# TATA-box-binding protein: a 70-residue minibinder, change by change

## The target

TATA-box-binding protein (TBP) is the saddle-shaped eukaryotic transcription factor that recognises the TATA element of promoters. The chain used here may be only one part of the full protein.

Target sequence: MASTAMASTAKAAPKASTINPETWSHPSGVVPTIQNVVATCNLGNKLKLQELSKRAKNTEYKPKRFAAVVMRIRDPKTTALIFSSGKMVCTGAKTEENSRYAARKYANMINKLDMEGVKITLSDFKIQNMVASCNVEFSIMLEKLAVDHSSFCVYEPEVFPGLVYKMNSPKIVLLIFVSGKIVLTGAKSRAQIYEAFEKIYDVLLLFRKG

## The site and the starting design

The site is a broad sheet surface with loops at its edges. Much of it is greasy: Val38, Leu81, Val89, Val131, Val164, Val173, Leu175 and Val183, with the aromatic rings of Phe66, Phe83, Phe160 and Phe177. Polar groups break this up, notably Gln35, Asn36, Gln128 and Asn129, and Arg65, Lys87 and Lys181 add positive charge.

The binder is a small three-helix protein. Helix 1 lies along Phe83, Leu81 and Phe66, helix 2 runs past Phe177 and Val183, and helix 3 sits against Phe160 and Leu175.

Starting binder: NEEEEEIKRGLMALAVDEAKKEFRKLKRKGVKDRDEILEALAITVAIHSGFFPDVDDVFKAARDVYEELK

Every pose and every binding verdict on this page is computed; nothing here has been measured at the bench. Each candidate is compared with the incumbent, the best design so far.

## p.Glu39Tyr and p.Phe59Leu

This candidate changes helices 2 and 3. In the incumbent, binder Glu39 lies against target Phe177 and hydrogen-bonds to Ser179, while binder Phe59 fills a pocket formed by Phe160, Val164 and Leu175.

Once p.Glu39Tyr and p.Phe59Leu are in the sequence, affinity is predicted to be lower, and the starting design stays the incumbent. The model gives no reliable placement for the changed binder, so new contacts cannot be read. Leucine lacks the aromatic ring that Phe59 sets against Phe160, which may contribute, but the two changes are not separated.

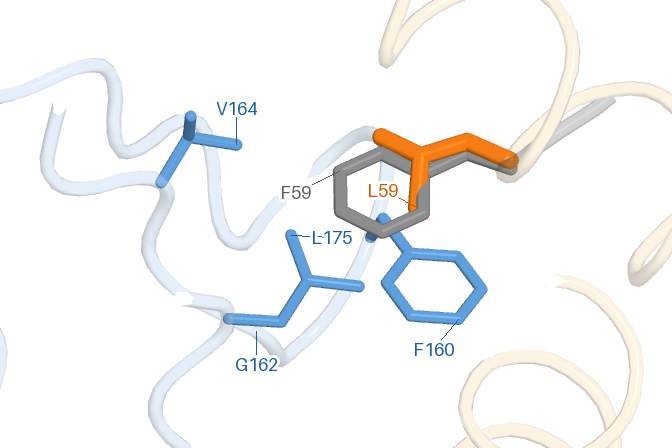
Binder p.Phe59Leu laid onto the earlier pose, with the old side chain in gray, the new one in orange and target residues Phe160, Gly162, Val164 and Leu175 in blue. The close-ups each come from a single predicted structure, whose polar contacts are dashed; the text counts only contacts that most of the models share.

## p.Glu6Phe and p.Ile47Leu

Here the changes fall on helices 1 and 2. Binder Glu6 hydrogen-bonds to the backbone of target Ala67 and rests on Phe83. Binder Ile47 covers Gln35, and its own backbone hydrogen-bonds to Asn36.

Predicted binding strength for the p.Glu6Phe, p.Ile47Leu variant seems lower than for the incumbent, which is kept. Again the model cannot commit to a bound arrangement. A likely factor is that phenylalanine removes the polar group at position 6, though the leucine may also matter.

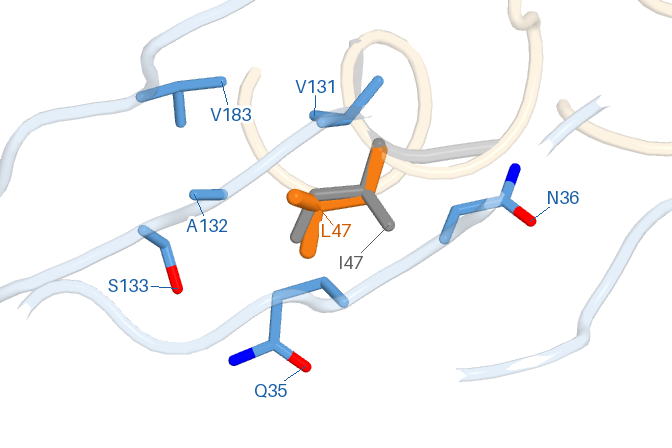
Binder p.Ile47Leu laid onto the earlier pose, beside target residues Gln35, Asn36, Val131 and Val183.

## p.Glu6Ile and p.Ile43Leu

Position 6 changes again, this time with binder Ile43 on helix 2. Glu6 has the Ala67 and Phe83 contacts just described; Ile43 nestles among target Phe177, Lys181 and Val183.

If p.Glu6Ile and p.Ile43Leu are introduced, the predicted verdict for binding is impairment, and the incumbent does not change. No trustworthy pose comes out, so the contacts cannot assign blame. Isoleucine, like phenylalanine, takes polarity away from position 6, which is a possible reason.

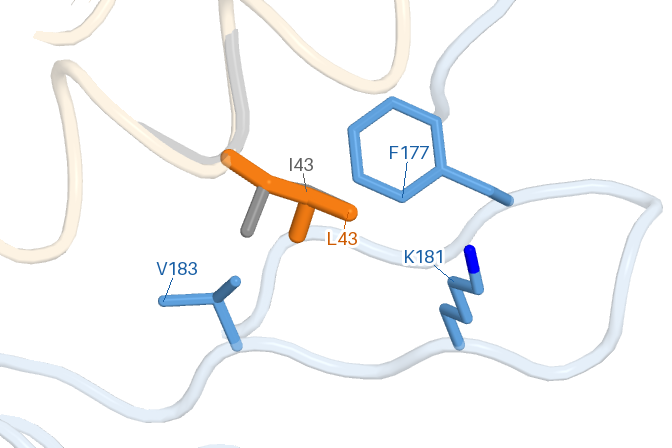
Binder p.Ile43Leu laid onto the earlier pose, beside target residues Phe177, Lys181 and Val183.

## p.Glu3Pro and p.Leu11Val

Both changes are on helix 1. Binder Glu3 hydrogen-bonds to target Ser85 and lies along Lys87. Binder Leu11 is buried against Leu81, Val89 and Thr91.

For this binder, p.Glu3Pro with p.Leu11Val is predicted to hinder binding, so the incumbent stands. The modelled complex is too uncertain to show what replaces the old contacts. Valine is smaller than leucine and may fill the space over Leu81 less well, but the proline could be equally responsible.

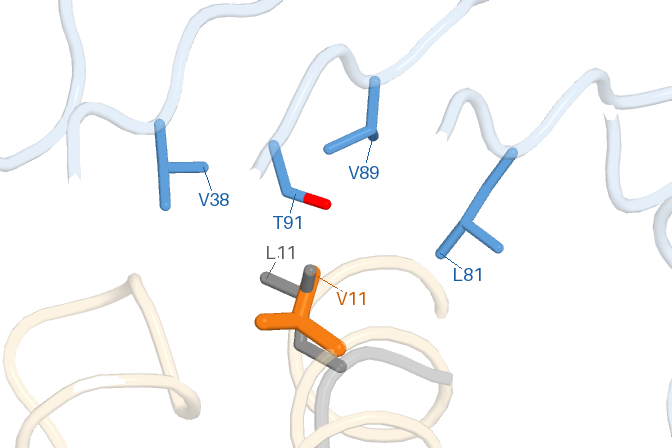
Binder p.Leu11Val beside target residues Val38, Leu81, Val89 and Thr91.

## p.Gly10Tyr and p.Leu38Met

This pair joins helix 1 to helix 2. Binder Gly10 makes only slight contact with target Phe66 and Leu81; binder Leu38 sits on Phe160.

The consequence of p.Gly10Tyr and p.Leu38Met for complex formation is, by prediction, a loss, and the incumbent is retained. The pose is again unresolved. Tyrosine is far larger than glycine, so crowding where the helix runs close to the target is a plausible cause, with the methionine's share unknown.

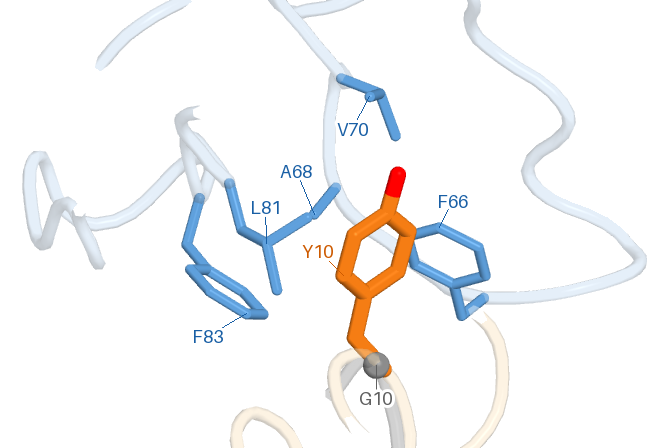
Binder p.Gly10Tyr laid onto the earlier pose, beside target residues Phe66, Ala68, Val70, Leu81 and Phe83.

## p.Glu6Asn and p.Arg9Glu

Two changes sit close together on helix 1. Binder Glu6 holds the backbone of target Ala67 and leans on Phe83, while binder Arg9 has no lasting contact with the target.

Curator note: with p.Glu6Asn and p.Arg9Glu in place, the binder plausibly binds the target better, according to the prediction. This candidate becomes the incumbent, and both changes carry forward. Yet Asn6 only grazes Phe83, and Glu9 still has no steady partner. The contacts therefore do not explain the gain.

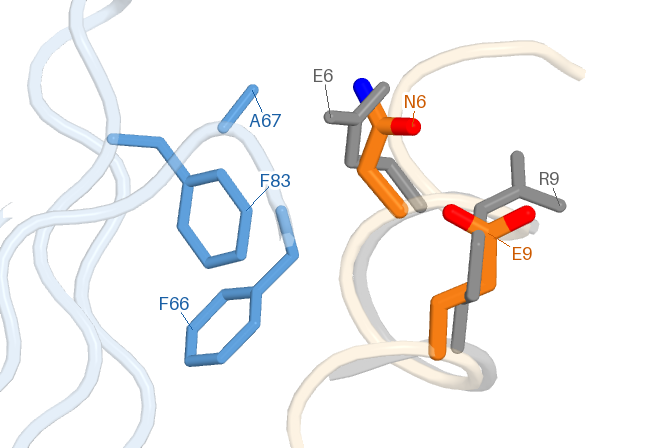
Binder p.Glu6Asn and p.Arg9Glu beside target residues Phe66, Ala67 and Phe83.

## p.Leu11Pro and p.Asp35Asn

Binder Leu11, on helix 1, again covers target Leu81, Val89 and Thr91. Binder Asp35, on helix 2, rests on Pro161.

Once p.Leu11Pro and p.Asp35Asn are in the sequence, affinity is predicted to be much lower, and the incumbent is unchanged. Pro11 keeps only Leu81, and two neighbours lose contacts: Glu3 with Lys87 and Leu14 with Thr79. Asn35 stays on Pro161 as before. Proline fits poorly within a helix, so disturbance of helix 1 is the likelier cause.

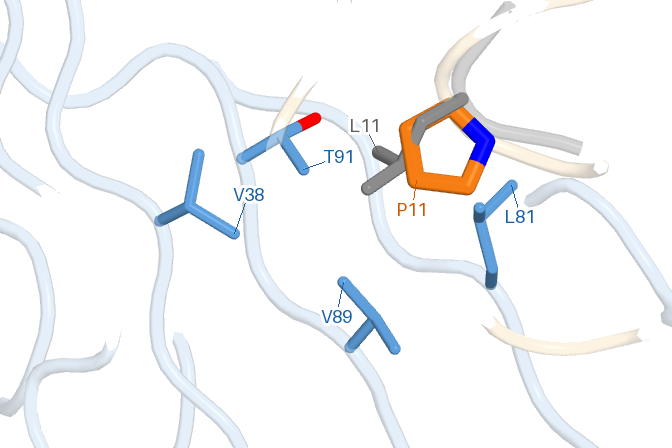
Binder p.Leu11Pro beside target residues Val38, Leu81, Val89 and Thr91.

## p.Glu3Asp and p.Phe52Tyr

One change is at the start of helix 1, the other in the loop before helix 3. Binder Glu3 reaches target Ser85 through a hydrogen bond and lies on Lys87; binder Phe52 now sits on Gly186.

Predicted binding strength for the p.Glu3Asp, p.Phe52Tyr variant seems higher than for the incumbent, which it replaces with both changes kept. Asp3 touches Lys87 only lightly, and Tyr52 keeps the Gly186 contact. Nothing in these contacts accounts for the improvement.

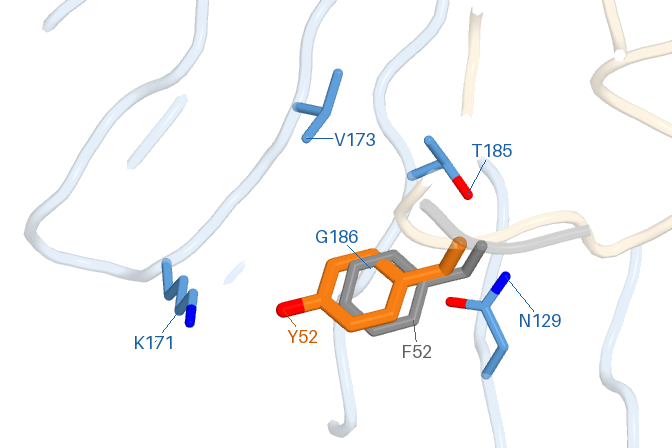
Binder p.Phe52Tyr beside target residues Asn129, Lys171, Val173, Thr185 and Gly186.

## p.Leu11Thr and p.Ile43Lys

Both positions face greasy parts of the target: binder Leu11 meets Leu81, Val89 and Thr91, and binder Ile43 meets Phe177, Lys181 and Val183.

If p.Leu11Thr and p.Ile43Lys are introduced, the predicted verdict for binding is severe impairment, and the incumbent remains. Thr11 just brushes Leu81 and Val89, and Lys43 keeps only Val183. Binder Phe51 gains Gln128, but Arg63 leaves Phe160. Putting polar or charged groups against nonpolar surface is a reasonable explanation, with no way to rank the two.

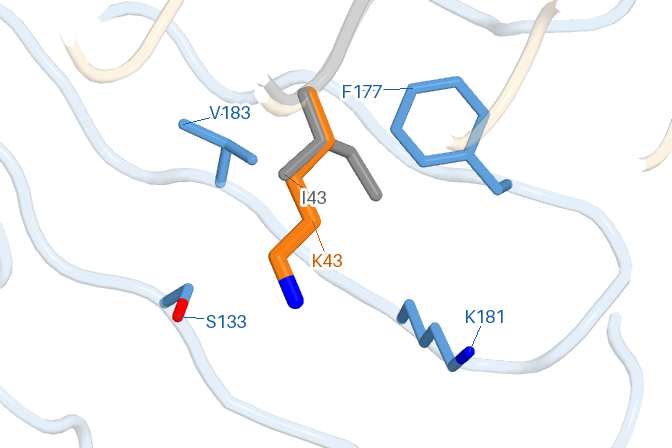
Binder p.Ile43Lys beside target residues Ser133, Phe177, Lys181 and Val183.

## p.Ala46Phe and p.His48Ile

These changes are on helix 2. Binder Ala46 makes light contact with target Val131, Leu175 and Val183, as does binder His48 with Asn36 and Thr91.

For this binder, p.Ala46Phe with p.His48Ile is predicted to hinder binding strongly, leaving the incumbent in place. The model finds no dependable pose. Phenylalanine is much bulkier than alanine and may not fit this close-packed surface, although the isoleucine cannot be excluded.

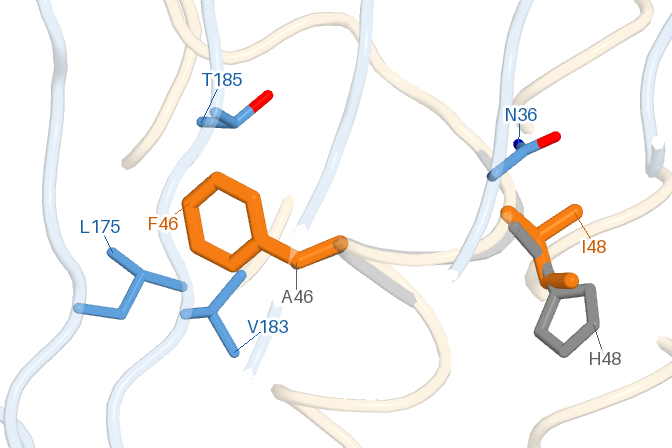
Binder p.Ala46Phe and p.His48Ile laid onto the earlier pose, beside target residues Asn36, Leu175, Val183 and Thr185.

## p.Asp17Ser and p.Leu38Phe

Binder Asp17, on helix 1, forms a salt bridge with target Arg65. Binder Leu38, on helix 2, covers Phe160 and Pro161.

The consequence of p.Asp17Ser and p.Leu38Phe for complex formation is, by prediction, a large loss, so the incumbent holds. Where the changed binder would sit is unclear. Serine carries no charge and cannot keep the salt bridge to Arg65, which probably costs something; the effect of the larger ring at 38 is not isolated.

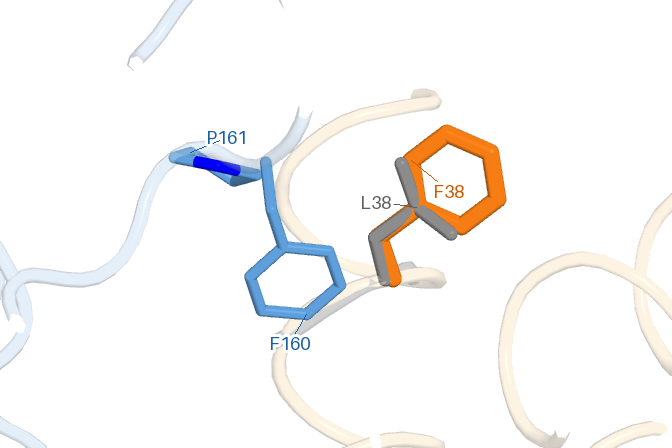
Binder p.Leu38Phe beside target residues Phe160 and Pro161.

## p.Asp35Asn and p.Tyr52Pro

The asparagine at position 35 returns, now paired with a loop change. Binder Asp35 rests on target Pro161, and binder Tyr52 on Gly186.

Curator note: with p.Asp35Asn and p.Tyr52Pro in place, the binder plausibly binds the target much better, again by prediction. It becomes the incumbent, carrying both changes. Asn35 keeps Pro161, while Pro52 moves to Asn129. Nearby, Phe51 gains Gln128 and Phe59 gains Gly162. Proline's rigidity may steady the loop, but the pair was not split.

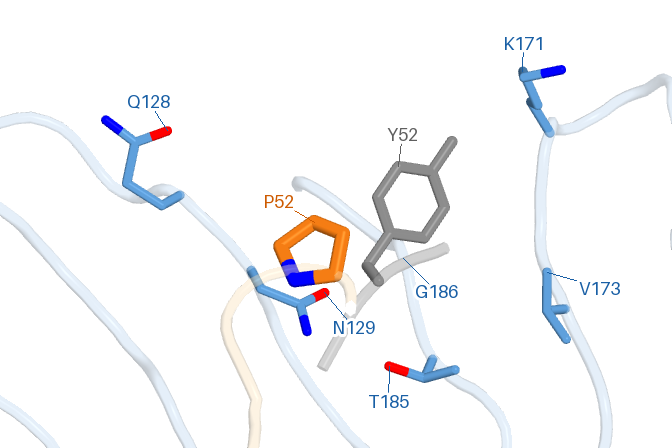
Binder p.Tyr52Pro beside target residues Gln128, Asn129, Lys171, Val173, Thr185 and Gly186.

## p.Glu9Tyr and p.Gly10Val

Adjacent helix 1 positions change together. Binder Glu9 now lies on target Phe66, and binder Gly10 lightly touches Phe66 and Leu81.

Once p.Glu9Tyr and p.Gly10Val are in the sequence, affinity is predicted to be lower, and the incumbent is kept. Tyr9 stays on Phe66, and Val10 presses more firmly on Phe66 and Leu81. Around them, Asn6 loses Phe83, Leu11 loses Val89, and Ala13 loses its backbone hydrogen bond to Arg65. Added bulk at position 10 may push the helix out of register with its partners.

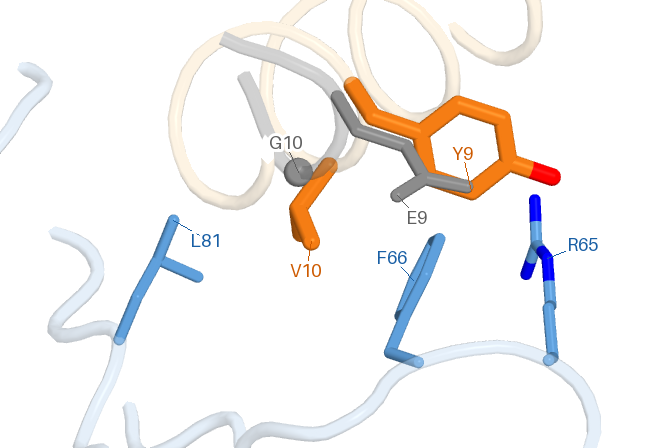
Binder p.Glu9Tyr and p.Gly10Val beside target residues Arg65, Phe66 and Leu81.

## p.Ala42Trp and p.Phe59Ile

Binder Ala42, on helix 2, fits against target Phe160 and Phe177. Binder Phe59, on helix 3, contacts Phe160, Gly162, Val164 and Leu175.

Predicted binding strength for the p.Ala42Trp, p.Phe59Ile variant seems far lower than for the incumbent, which stays. Trp42 spreads over Val159, Phe160 and Pro161 but leaves Phe177; Ile59 keeps only Phe160. Leu38 loses Phe160 and Pro161, and Val55 loses Leu175. Tryptophan's size probably displaces neighbours, while isoleucine gives up the ring.

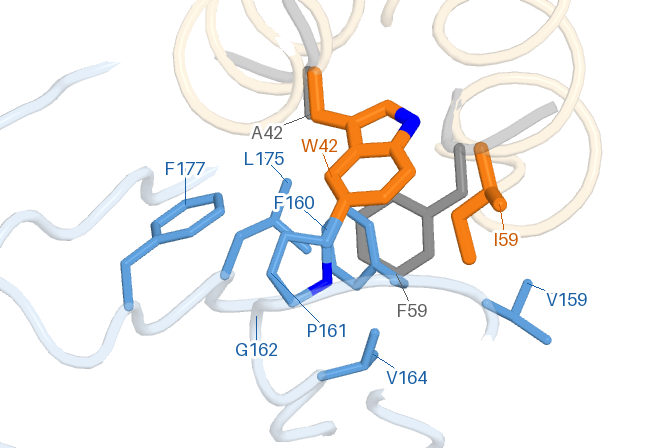
Binder p.Ala42Trp and p.Phe59Ile beside target residues Val159, Phe160, Pro161, Gly162, Val164, Leu175 and Phe177.

## p.Asn6Ile and p.Leu38Ile

Binder Asn6 now sits on target Phe83, and binder Leu38 on Phe160 and Pro161.

If p.Asn6Ile and p.Leu38Ile are introduced, the predicted verdict for binding is marked impairment, and the incumbent is unaltered. No pose can be relied on here. Losing the polar group at position 6 is one candidate cause; the altered side-chain shape at 38 is another.

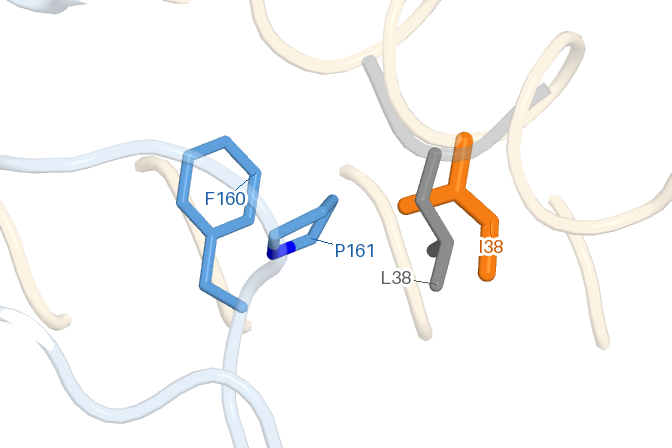
Binder p.Leu38Ile beside target residues Phe160 and Pro161.

## p.Leu38Phe and p.Ala62Asp

Two positions near the same target ring change: binder Leu38 covers Phe160 and Pro161, and binder Ala62, on helix 3, lies on Phe160.

For this binder, p.Leu38Phe with p.Ala62Asp is predicted to hinder binding badly, so the incumbent survives. The whole binder shifts. Phe38 keeps only Pro161, Asp62 merely skims Phe160 and Pro161, and contacts from Asn35 to Pro161, Val55 to Leu175 and Phe59 to Gly162 disappear. A charged group facing nonpolar surface is a likely contributor.

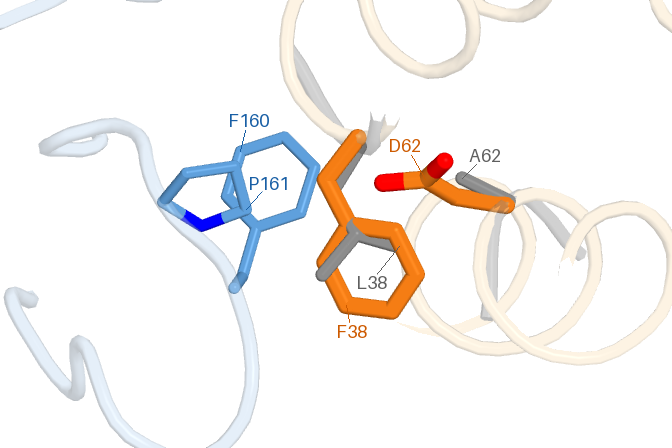
Binder p.Leu38Phe and p.Ala62Asp beside target residues Phe160 and Pro161.

## p.Ala13Arg and p.Phe51Lys

Binder Ala13, on helix 1, lies on target Phe66, and its backbone hydrogen-bonds to Arg65. Binder Phe51, in the loop, covers Gln128.

The consequence of p.Ala13Arg and p.Phe51Lys for complex formation is, by prediction, a large loss, and the incumbent stays. Arg13's side chain hydrogen-bonds to the backbone of Arg65, and Glu39 gains a salt bridge with Lys181. But Asp17 loses its salt bridge with Arg65, Leu11 loses Val89, and Lys51 barely meets Asn129. Placing positive charge beside Arg65 is the probable problem, though Lys51 may add to it.

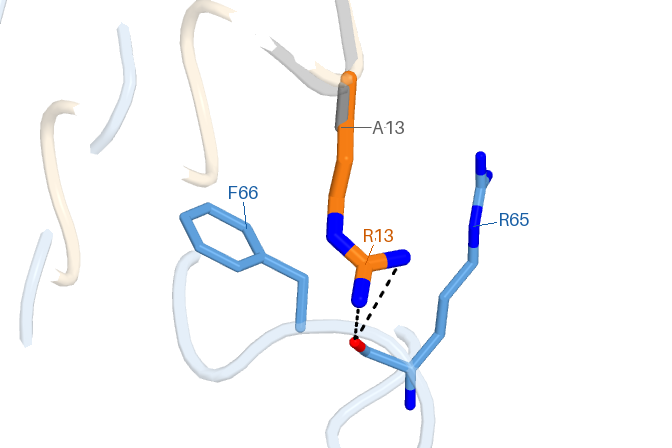
Binder p.Ala13Arg beside target residues Arg65 and Phe66.

## The best design

The overall best is the candidate that brought in Asn35 and Pro52. Relative to the start, it carries p.Glu3Asp, p.Glu6Asn, p.Arg9Glu, p.Asp35Asn and p.Phe52Pro, and its binding is predicted to be far better.

Final binder: NEDEENIKEGLMALAVDEAKKEFRKLKRKGVKDRNEILEALAITVAIHSGFPPDVDDVFKAARDVYEELK

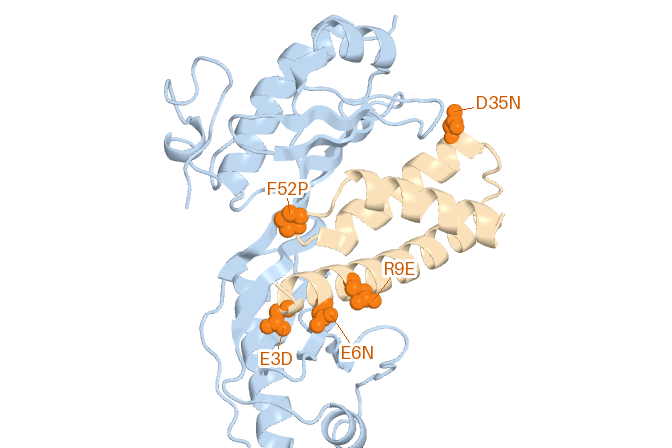
The whole final complex, with the target in pale blue, the binder in pale orange and the side chains that differ from the start as orange spheres.

## What this target wants from a binder

The predictions favor a greasy core that fits closely. Leu11 over Leu81 and Val89, Leu38 over Phe160 and Pro161, Ile43 by Phe177 and Val183, and Phe59 by Phe160 and Leu175 are best left alone: every replacement tried there ranked worse, though always alongside another change. Ile47 points the same way on a single attempt.

Where the helices run close to the target, small residues look right. Candidates with bulk at Gly10, Ala42 or Ala46 all lose ground, as do those with charge at Ala13 or Ala62.

Charge seems useful at the edges. An acid at position 17 suits Arg65, and Glu39 suits Ser179; a positive side chain beside Arg65 is best avoided. Position 6 favors a polar residue, since asparagine appears in a better design while phenylalanine and isoleucine appear only in worse ones.

Asp3, Glu9, Asn35 and Pro52 all arrived in winning pairs, so their separate value is unknown. The loop tolerates change at position 52, but lysine at 51 came with a large loss. Testing these changes singly would be the most informative next step.